Reading the interface between a nanobody and a bacterial glutaredoxin

The target is a bacterial glutaredoxin, a member of a family of small thiol-redox proteins. The site lies mostly toward its C-terminal end, where helices, strands and a loop present a mix of charged and nonpolar side chains.

Target sequence: MNDELKTKLDSLISQSQVMLFIKGTPEMPQCGFSARAMEMLIDAGIYFESFDILSDEDVRQGLKEYKSWPTYPQLYVKGELMGGVDIMQEMLEEGEFDELKEKLS

The binder is a nanobody, starting from this sequence: QVQLVESGGGLVQAGGSLRLSCGASGTIESIHRMGWYRQASGKQRELVASIMRSGLSFYADSVKGRFTISRDNAKNTVYLQMNSLKPEDTAVYYCKAMTPTRDSFSRYWGQGTQVTVSS

This is the structural model for those sequences.
């Protein structure tokens, strides 16, 4: 992976304190897992930004390689990969999104 | 496979402190996330605290300000410093670790260590 792509990926990952990489947009998710991920953040009242990996194949493939995680959605908090839907479901069930909201305010 | 061994539990007076440790051994490339859970008699197991490799951590409301989670990535060890203990903190405390697989995570649990807080 070239340095220009790494720089772009780092910029996208840090674009917001909570950054979600999904298939589609919050208004029109293109995958049930992506829809579920954003619903969990919305229901928890957490501000987030998103990137539609279907809009940029270099980002889609590059992020899988760069962060060694092969699937979407991907949730980043303060630049760190938290995981995908199964991790997010655990965070929701265990009350961690409520604390995340507090940490971000 | 990964094995988790907790230590540091015991009997303590209310207001006292304990420090729990959990060491991971076995075939380990990396540990994504570690945490402490507890289960009081007759109750469901609940998250106490969790921590990412970076040190980003989360706490249950009932322990905020009293408990501190930390980890030593080089030793694959997670710690829970428990201060200002209350009788309601009495439980079996379990360590959990999550390691990446190809497209998900494997989850490992310790056998637990008893913490008893007397009034």

Residues are numbered sequentially along each chain, not by an antibody scheme. All structures and outcomes here come from computation, not experiment. Each variant is built on, and compared with, the best design so far, called the template.

We begin with S57T in the binder's CDR2, where the backbone of Ser57 hydrogen-bonds to target Lys103. In terms of binding, is this variant an improvement or a regression over the template?

Prediction: a large regression. Thr57 only grazes target Glu99 and Lys103, and binder Ser54 loses its hydrogen bonds to target Glu80. Threonine's branched side chain may shift the way the loop sits.

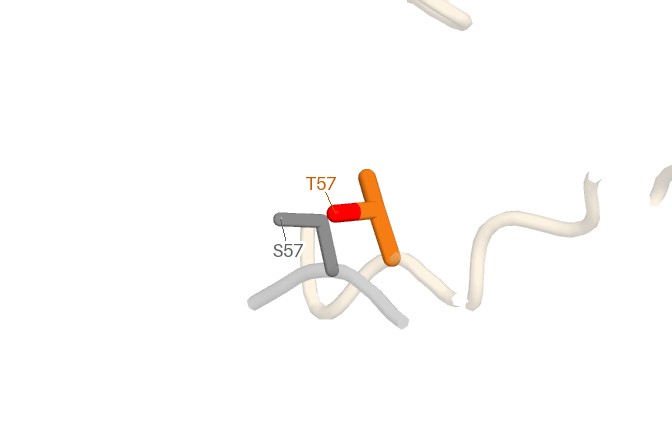
S57T, with no target residue near enough to draw; in the close-ups, old side chains are gray, new ones orange and target residues blue. Throughout, dashed lines are the polar contacts of just the one model drawn; the discussion ignores those that don't recur across predictions.

Next door, Phe58 packs against target Met82, Glu96, Glu99, Leu100 and Lys103. Is there any binding benefit from F58M?

Prediction: none, it is a serious liability. Met58 reaches target Met91 but gives up Met82 and Lys103. A slim, flexible chain probably fills this space less well than a flat ring.

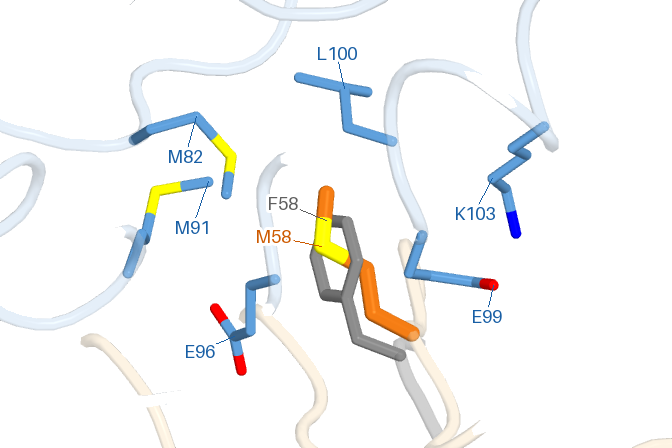
F58M with target Met82, Met91, Glu96, Glu99, Leu100 and Lys103.

In CDR3, Arg107 forms salt bridges with target Asp86 and Glu90. Is binding lost with R107L?

Prediction: yes, it declines sharply. Leu107 finds no lasting contact, and several packing contacts elsewhere disappear. Leucine cannot pair with acids, and in this template the bridges may help to hold the pose.

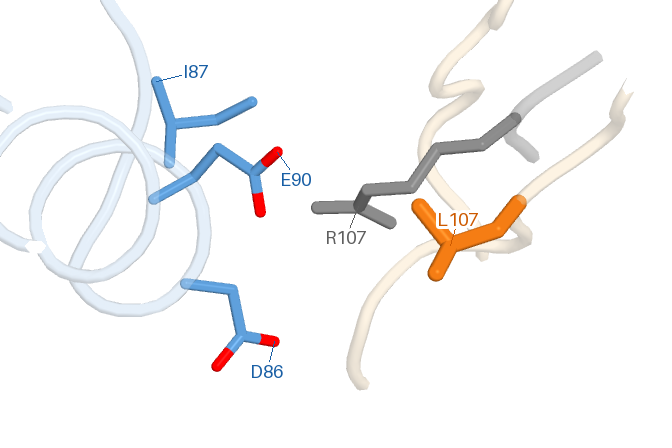
R107L with target Asp86, Ile87 and Glu90.

Now take R33K/S50I. Arg33 in CDR1 forms salt bridges with target Glu94 and Glu96, and Ser50 in CDR2 hydrogen-bonds to the same Glu96. Does the pair improve on the template or fall behind?

Prediction: it falls far behind. The modelled complex is too uncertain for contacts to be read. Lysine offers fewer hydrogen bonds than arginine and isoleucine has no hydroxyl, but either or both could be responsible.

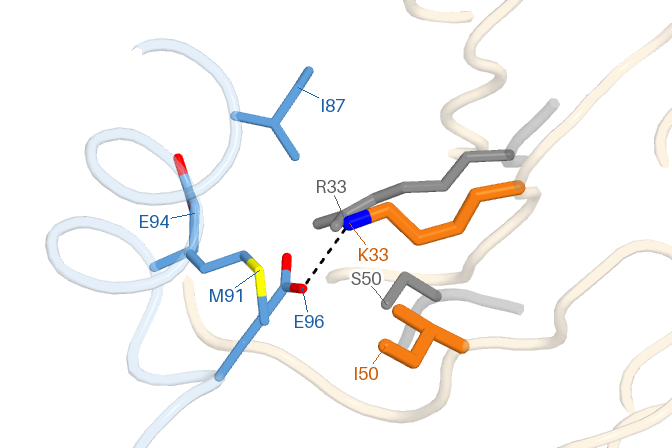
R33K/S50I with target Ile87, Met91, Glu94 and Glu96.

S50K/S54R places positive charges where Ser50 hydrogen-bonds to target Glu96 and Ser54 to target Glu80. Does binding benefit?

Prediction: no, the pair is a liability. Lys50 does form salt bridges with target Glu90, Glu94 and Glu96, and Arg54 hydrogen-bonds to Gly79 and Glu80. But binder His32 loses its hydrogen bond to target Met82, and binder Phe58 leaves target Leu100. The long side chains may disturb the fit more than their charges repay.

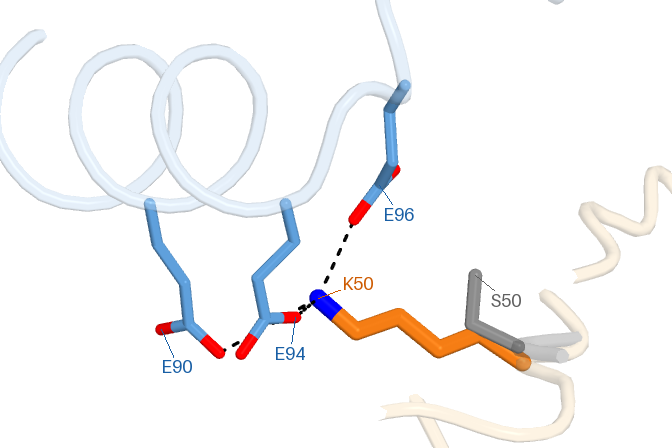
S50K with target Glu90, Glu94 and Glu96.

F58L/S104G alters the ring lying between target Met82 and Lys103, along with a CDR3 serine that hydrogen-bonds to target Asp86. Is binding lost?

Prediction: yes, it drops steeply, and no reliable pose emerges. Removing the ring is a plausible cause, given F58M, though the serine's share cannot be separated out.

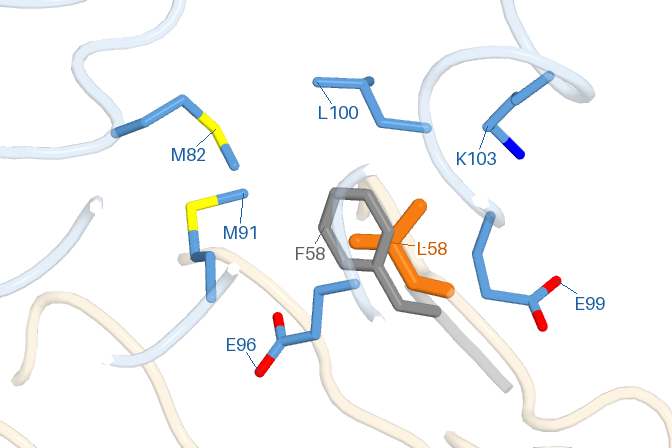
F58L with target Met82, Met91, Glu96, Glu99, Leu100 and Lys103.

Ser54 hydrogen-bonds to target Glu80 through both backbone and side chain. Is the S54G variant an improvement or a regression?

Prediction: an improvement. Gly54 keeps the backbone bond, and binder Leu56 adds its own to Glu80. Binder Arg33 gains a salt bridge with target Glu90, and binder His32 packs against target Leu81. Glycine's flexibility probably lets the loop settle more comfortably. S54G is carried into the template.

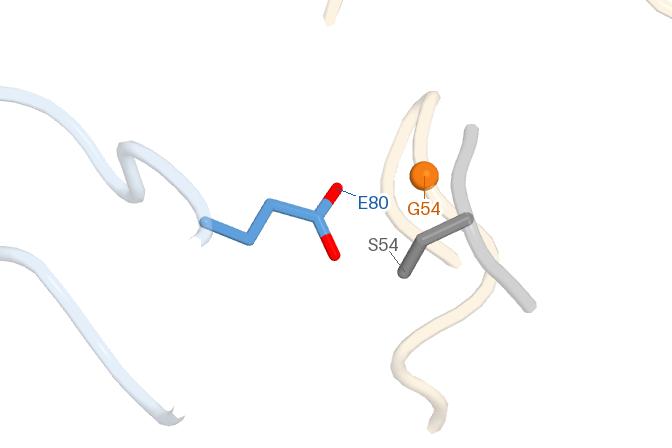
S54G with target Glu80.

Consider S57T/P100L. The backbone of Ser57 bonds to target Lys103, while Pro100 in CDR3 has no regular partner. Is anything gained in binding?

Prediction: no, it suffers. This time Thr57 keeps the bond, and Leu100 reaches target Trp69. However, binder Gly54 loses its bond to target Glu80, and binder His32 its bond to target Met82. Both threonine variants lose bonding between position 54 and Glu80, which suggests an effect passed along the loop.

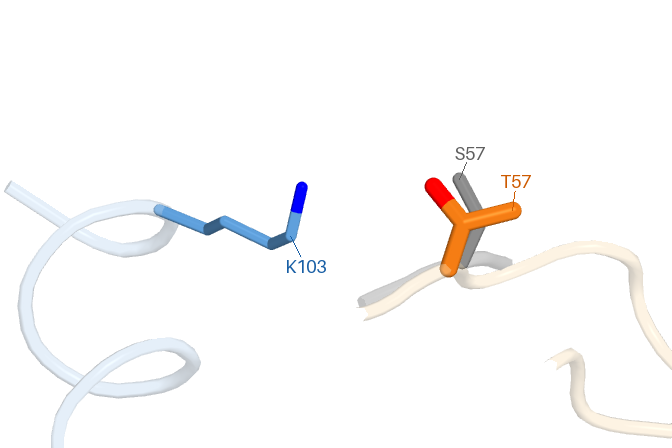
S57T with target Lys103.

G54D/Y59W changes two CDR2 residues that bond through their backbones, Gly54 to target Glu80 and Tyr59 to target Glu99. Does binding decline?

Prediction: yes, severely. Asp54 sets a negative charge beside Glu80, Trp59 merely brushes target Glu99 and Lys103, and both backbone bonds vanish. Charge repulsion is a likely contributor, although the bulky tryptophan may also matter.

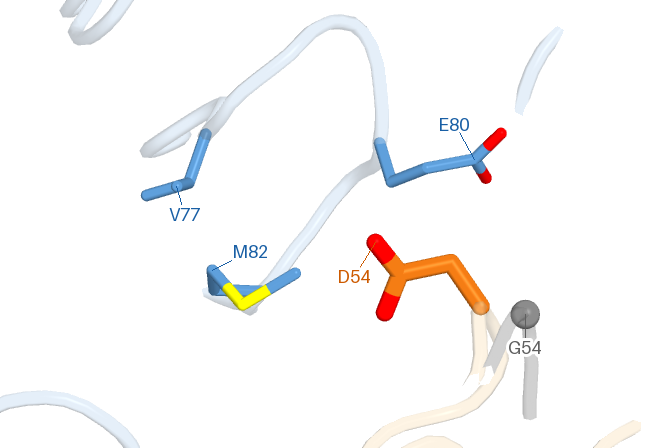
G54D with target Val77, Glu80 and Met82.

Y59H changes only the residue whose backbone bonds to target Glu99. Is it a step forward or back?

Prediction: neither, it performs on par. His59 makes the same bond, so the position appears to tolerate another side chain provided the backbone stays put. The template keeps Tyr59.

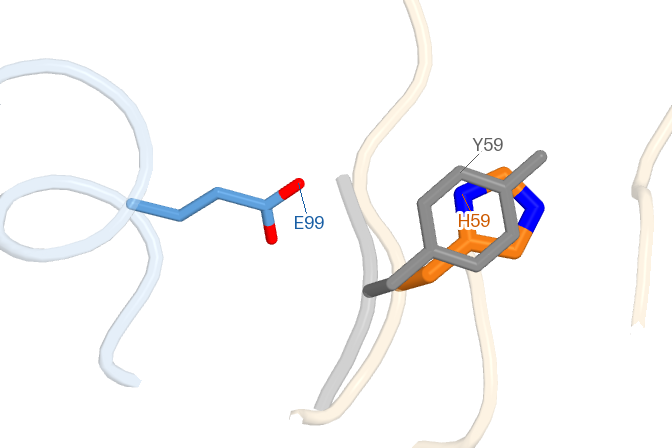
Y59H with target Glu99.

Met98 in CDR3 rests against target Ile87 and Glu90. Any binding benefit from M98Y?

Prediction: none, it is a setback. Tyr98 retains the packing and adds a hydrogen bond to Glu90, but binder Arg33 loses its salt bridge to that residue. The tyrosine may displace a more valuable partner.

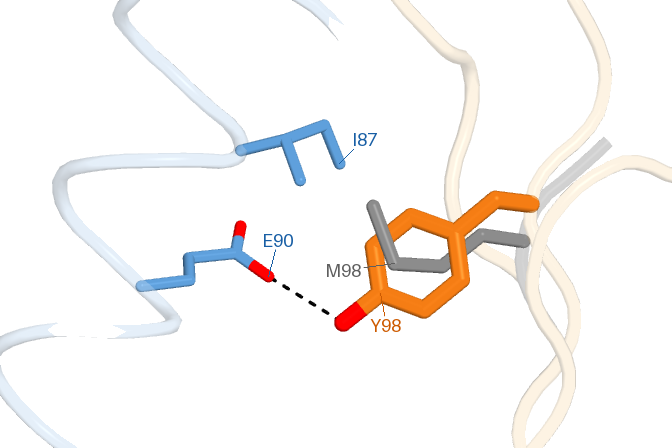
M98Y with target Ile87 and Glu90.

In G55L/F105N, the CDR2 glycine being replaced scarcely meets target Glu80, while the CDR3 phenylalanine packs against target Trp69 and Ile87. Is binding lost?

Prediction: no, it is gained. Neither new residue holds a steady contact. Instead, binder His32 moves against target Trp69 and bonds to the backbone of Leu81, while binder Arg33 packs on target Ile87 and lets go of Glu90. Binder Tyr37 also releases target Glu94. The nanobody seems to reseat itself, though the contacts do not explain why this is better or which substitution matters. Both enter the template.

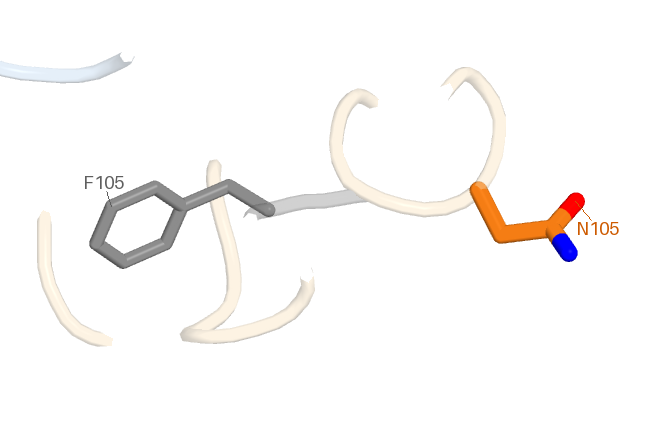
F105N, with the old binder laid onto the new pose and no target residue near enough to draw.

Leu56 in CDR2 now packs against target Met82 and Lys103, and Phe58 against those residues plus Met91, Glu96, Glu99 and Leu100. Is L56H/F58W an improvement or a regression?

Prediction: a large regression. His56 keeps only Met82. Trp58 bonds to the backbone of Glu96 but abandons Met82, Leu100 and Lys103, and binder Tyr59 loses its bond to target Glu99. The larger ring may not fit, although histidine could share the blame.

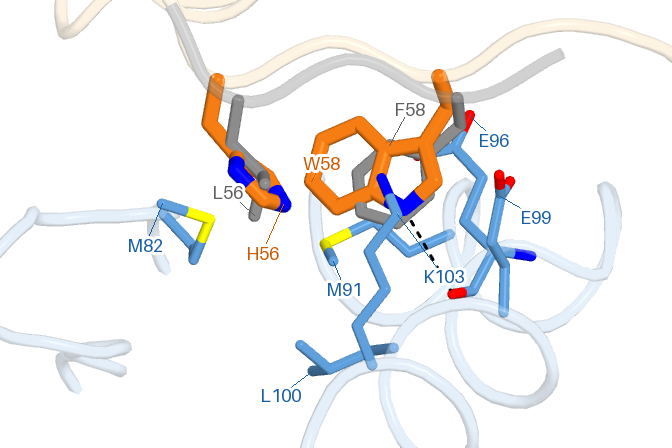
L56H/F58W with target Met82, Met91, Glu96, Glu99, Leu100 and Lys103.

Ser50 still hydrogen-bonds to target Glu96, whereas Ser57 at this stage only skims target Glu99 and Lys103. Does S50G/S57D help binding?

Prediction: no, it hurts. Asp57 gains a salt bridge and a backbone bond with Lys103, but Gly50 has no stable contact, and binder His32 loses its bond to target Met82. A new, probably exposed charge pair may not make up for the missing bonds.

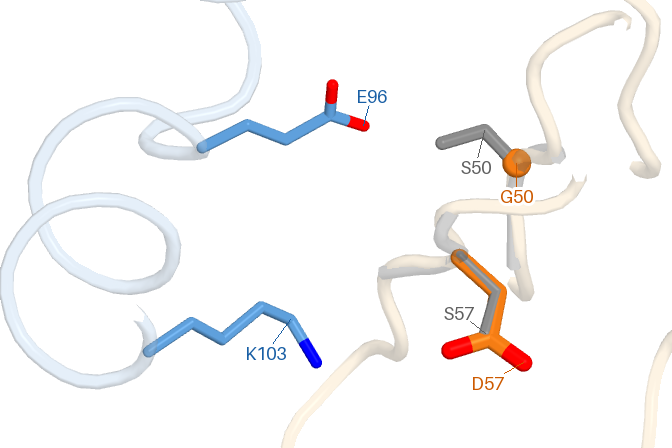
S50G/S57D with target Glu96 and Lys103.

S50L/G54S replaces the serine bonded to target Glu96 and restores serine where Gly54 now lightly touches target Glu80. Is binding given up?

Prediction: yes, by a wide margin, with no trustworthy pose to inspect. Leucine may be too large and nonpolar beside Glu96, but the variant also reverses a substitution that helped earlier.

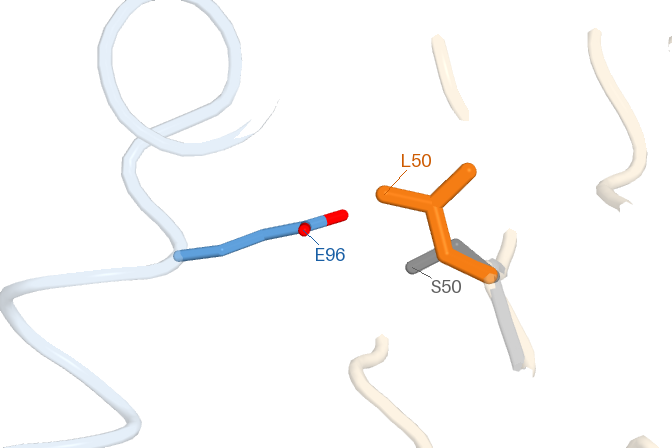
S50L with target Glu96, the variant laid onto the earlier design's pose.

L56F/R107M changes the leucine lying against target Met82 and Lys103, and the arginine, whose salt bridge is now to target Glu90 alone. Is it better or worse than the template?

Prediction: neither, it is about level. Phe56 spreads over target Val77, Lys78, Glu80, Met82 and Leu100, while Met107 makes no lasting contact. The wider packing may offset the lost bridge, or Arg107 may matter less in this pose than it did at the start. The template is unchanged.

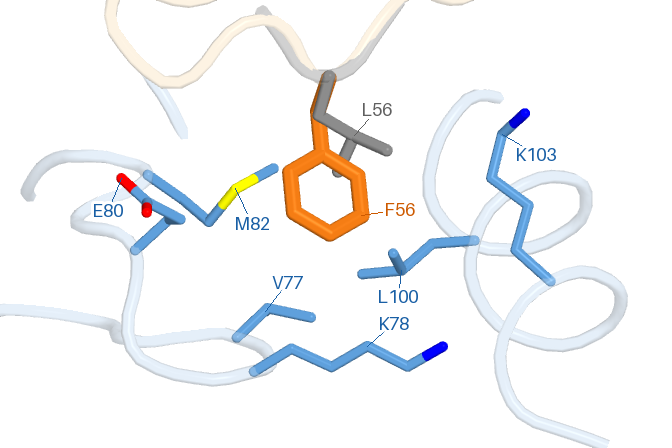
L56F with target Val77, Lys78, Glu80, Met82, Leu100 and Lys103.

His32 in CDR1 packs against target Trp69, Leu81, Met82 and Ile87, and bonds to the backbones of Leu81 and Met82. Met52 in CDR2 lies against target Met82, Ile87 and Met91. Any binding benefit from H32A/M52F?

Prediction: yes, a benefit. Ala32 touches only Trp69, and Phe52 keeps the methionine's partners. Binder Arg33 regains target Glu90, and binder Arg53 bonds to the backbone of target Lys67. The ring may cover the nonpolar patch better while alanine makes room, but neither substitution is tested alone. Both are kept.

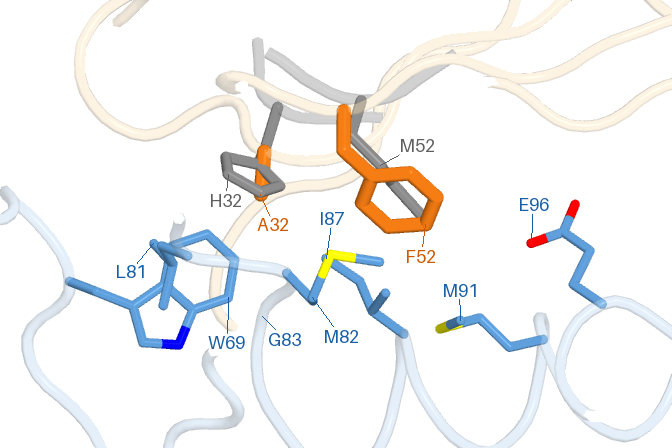
H32A/M52F with target Trp69, Leu81, Met82, Ile87 and Met91 among the residues drawn.

The best design overall carries H32A/M52F/S54G/G55L/F105N. It is predicted to bind far better than the starting nanobody, with a confidently modelled interface.

Final sequence: QVQLVESGGGLVQAGGSLRLSCGASGTIESIARMGWYRQASGKQRELVASIFRGLLSFYADSVKGRFTISRDNAKNTVYLQMNSLKPEDTAVYYCKAMTPTRDSNSRYWGQGTQVTVSS

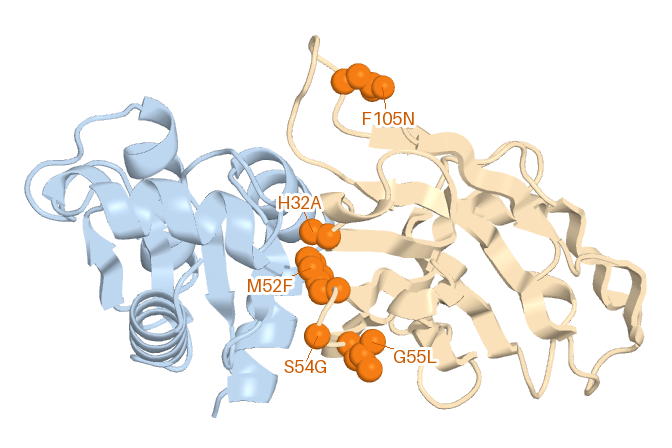
The whole final complex, with the target pale blue, the binder pale orange and side chains that differ from the start as orange spheres.

What, then, does this target want? The predictions favor nonpolar packing surrounded by partners for its acids. Binder Phe52 and Phe58 together cover target Met82, Ile87, Met91 and Leu100, supported by Leu56 and Met98. Position 58 does best with phenylalanine, as every variant replacing it fares far worse. Near target Trp69, the favored design has alanine at binder position 32 and proline at 100.

For the acids, the predictions favor binder Arg33 against target Glu90 and Glu96, with a small hydroxyl side chain at position 50 bonding to Glu96, although both positions are only ever changed alongside another. Binder Lys96 and Arg107 also pair with Glu90, and the need for Arg107 seems to depend on context. In CDR2, glycine is preferred at 54 and serine at 57, while tyrosine or histidine at 59 preserves the backbone bond to target Glu99.

The computed results argue against a negative charge beside target Glu80, bulk at binder position 50, threonine at 57 and tyrosine at 98. They also warn against adding a salt bridge or hydrogen bond at the expense of the fit around it.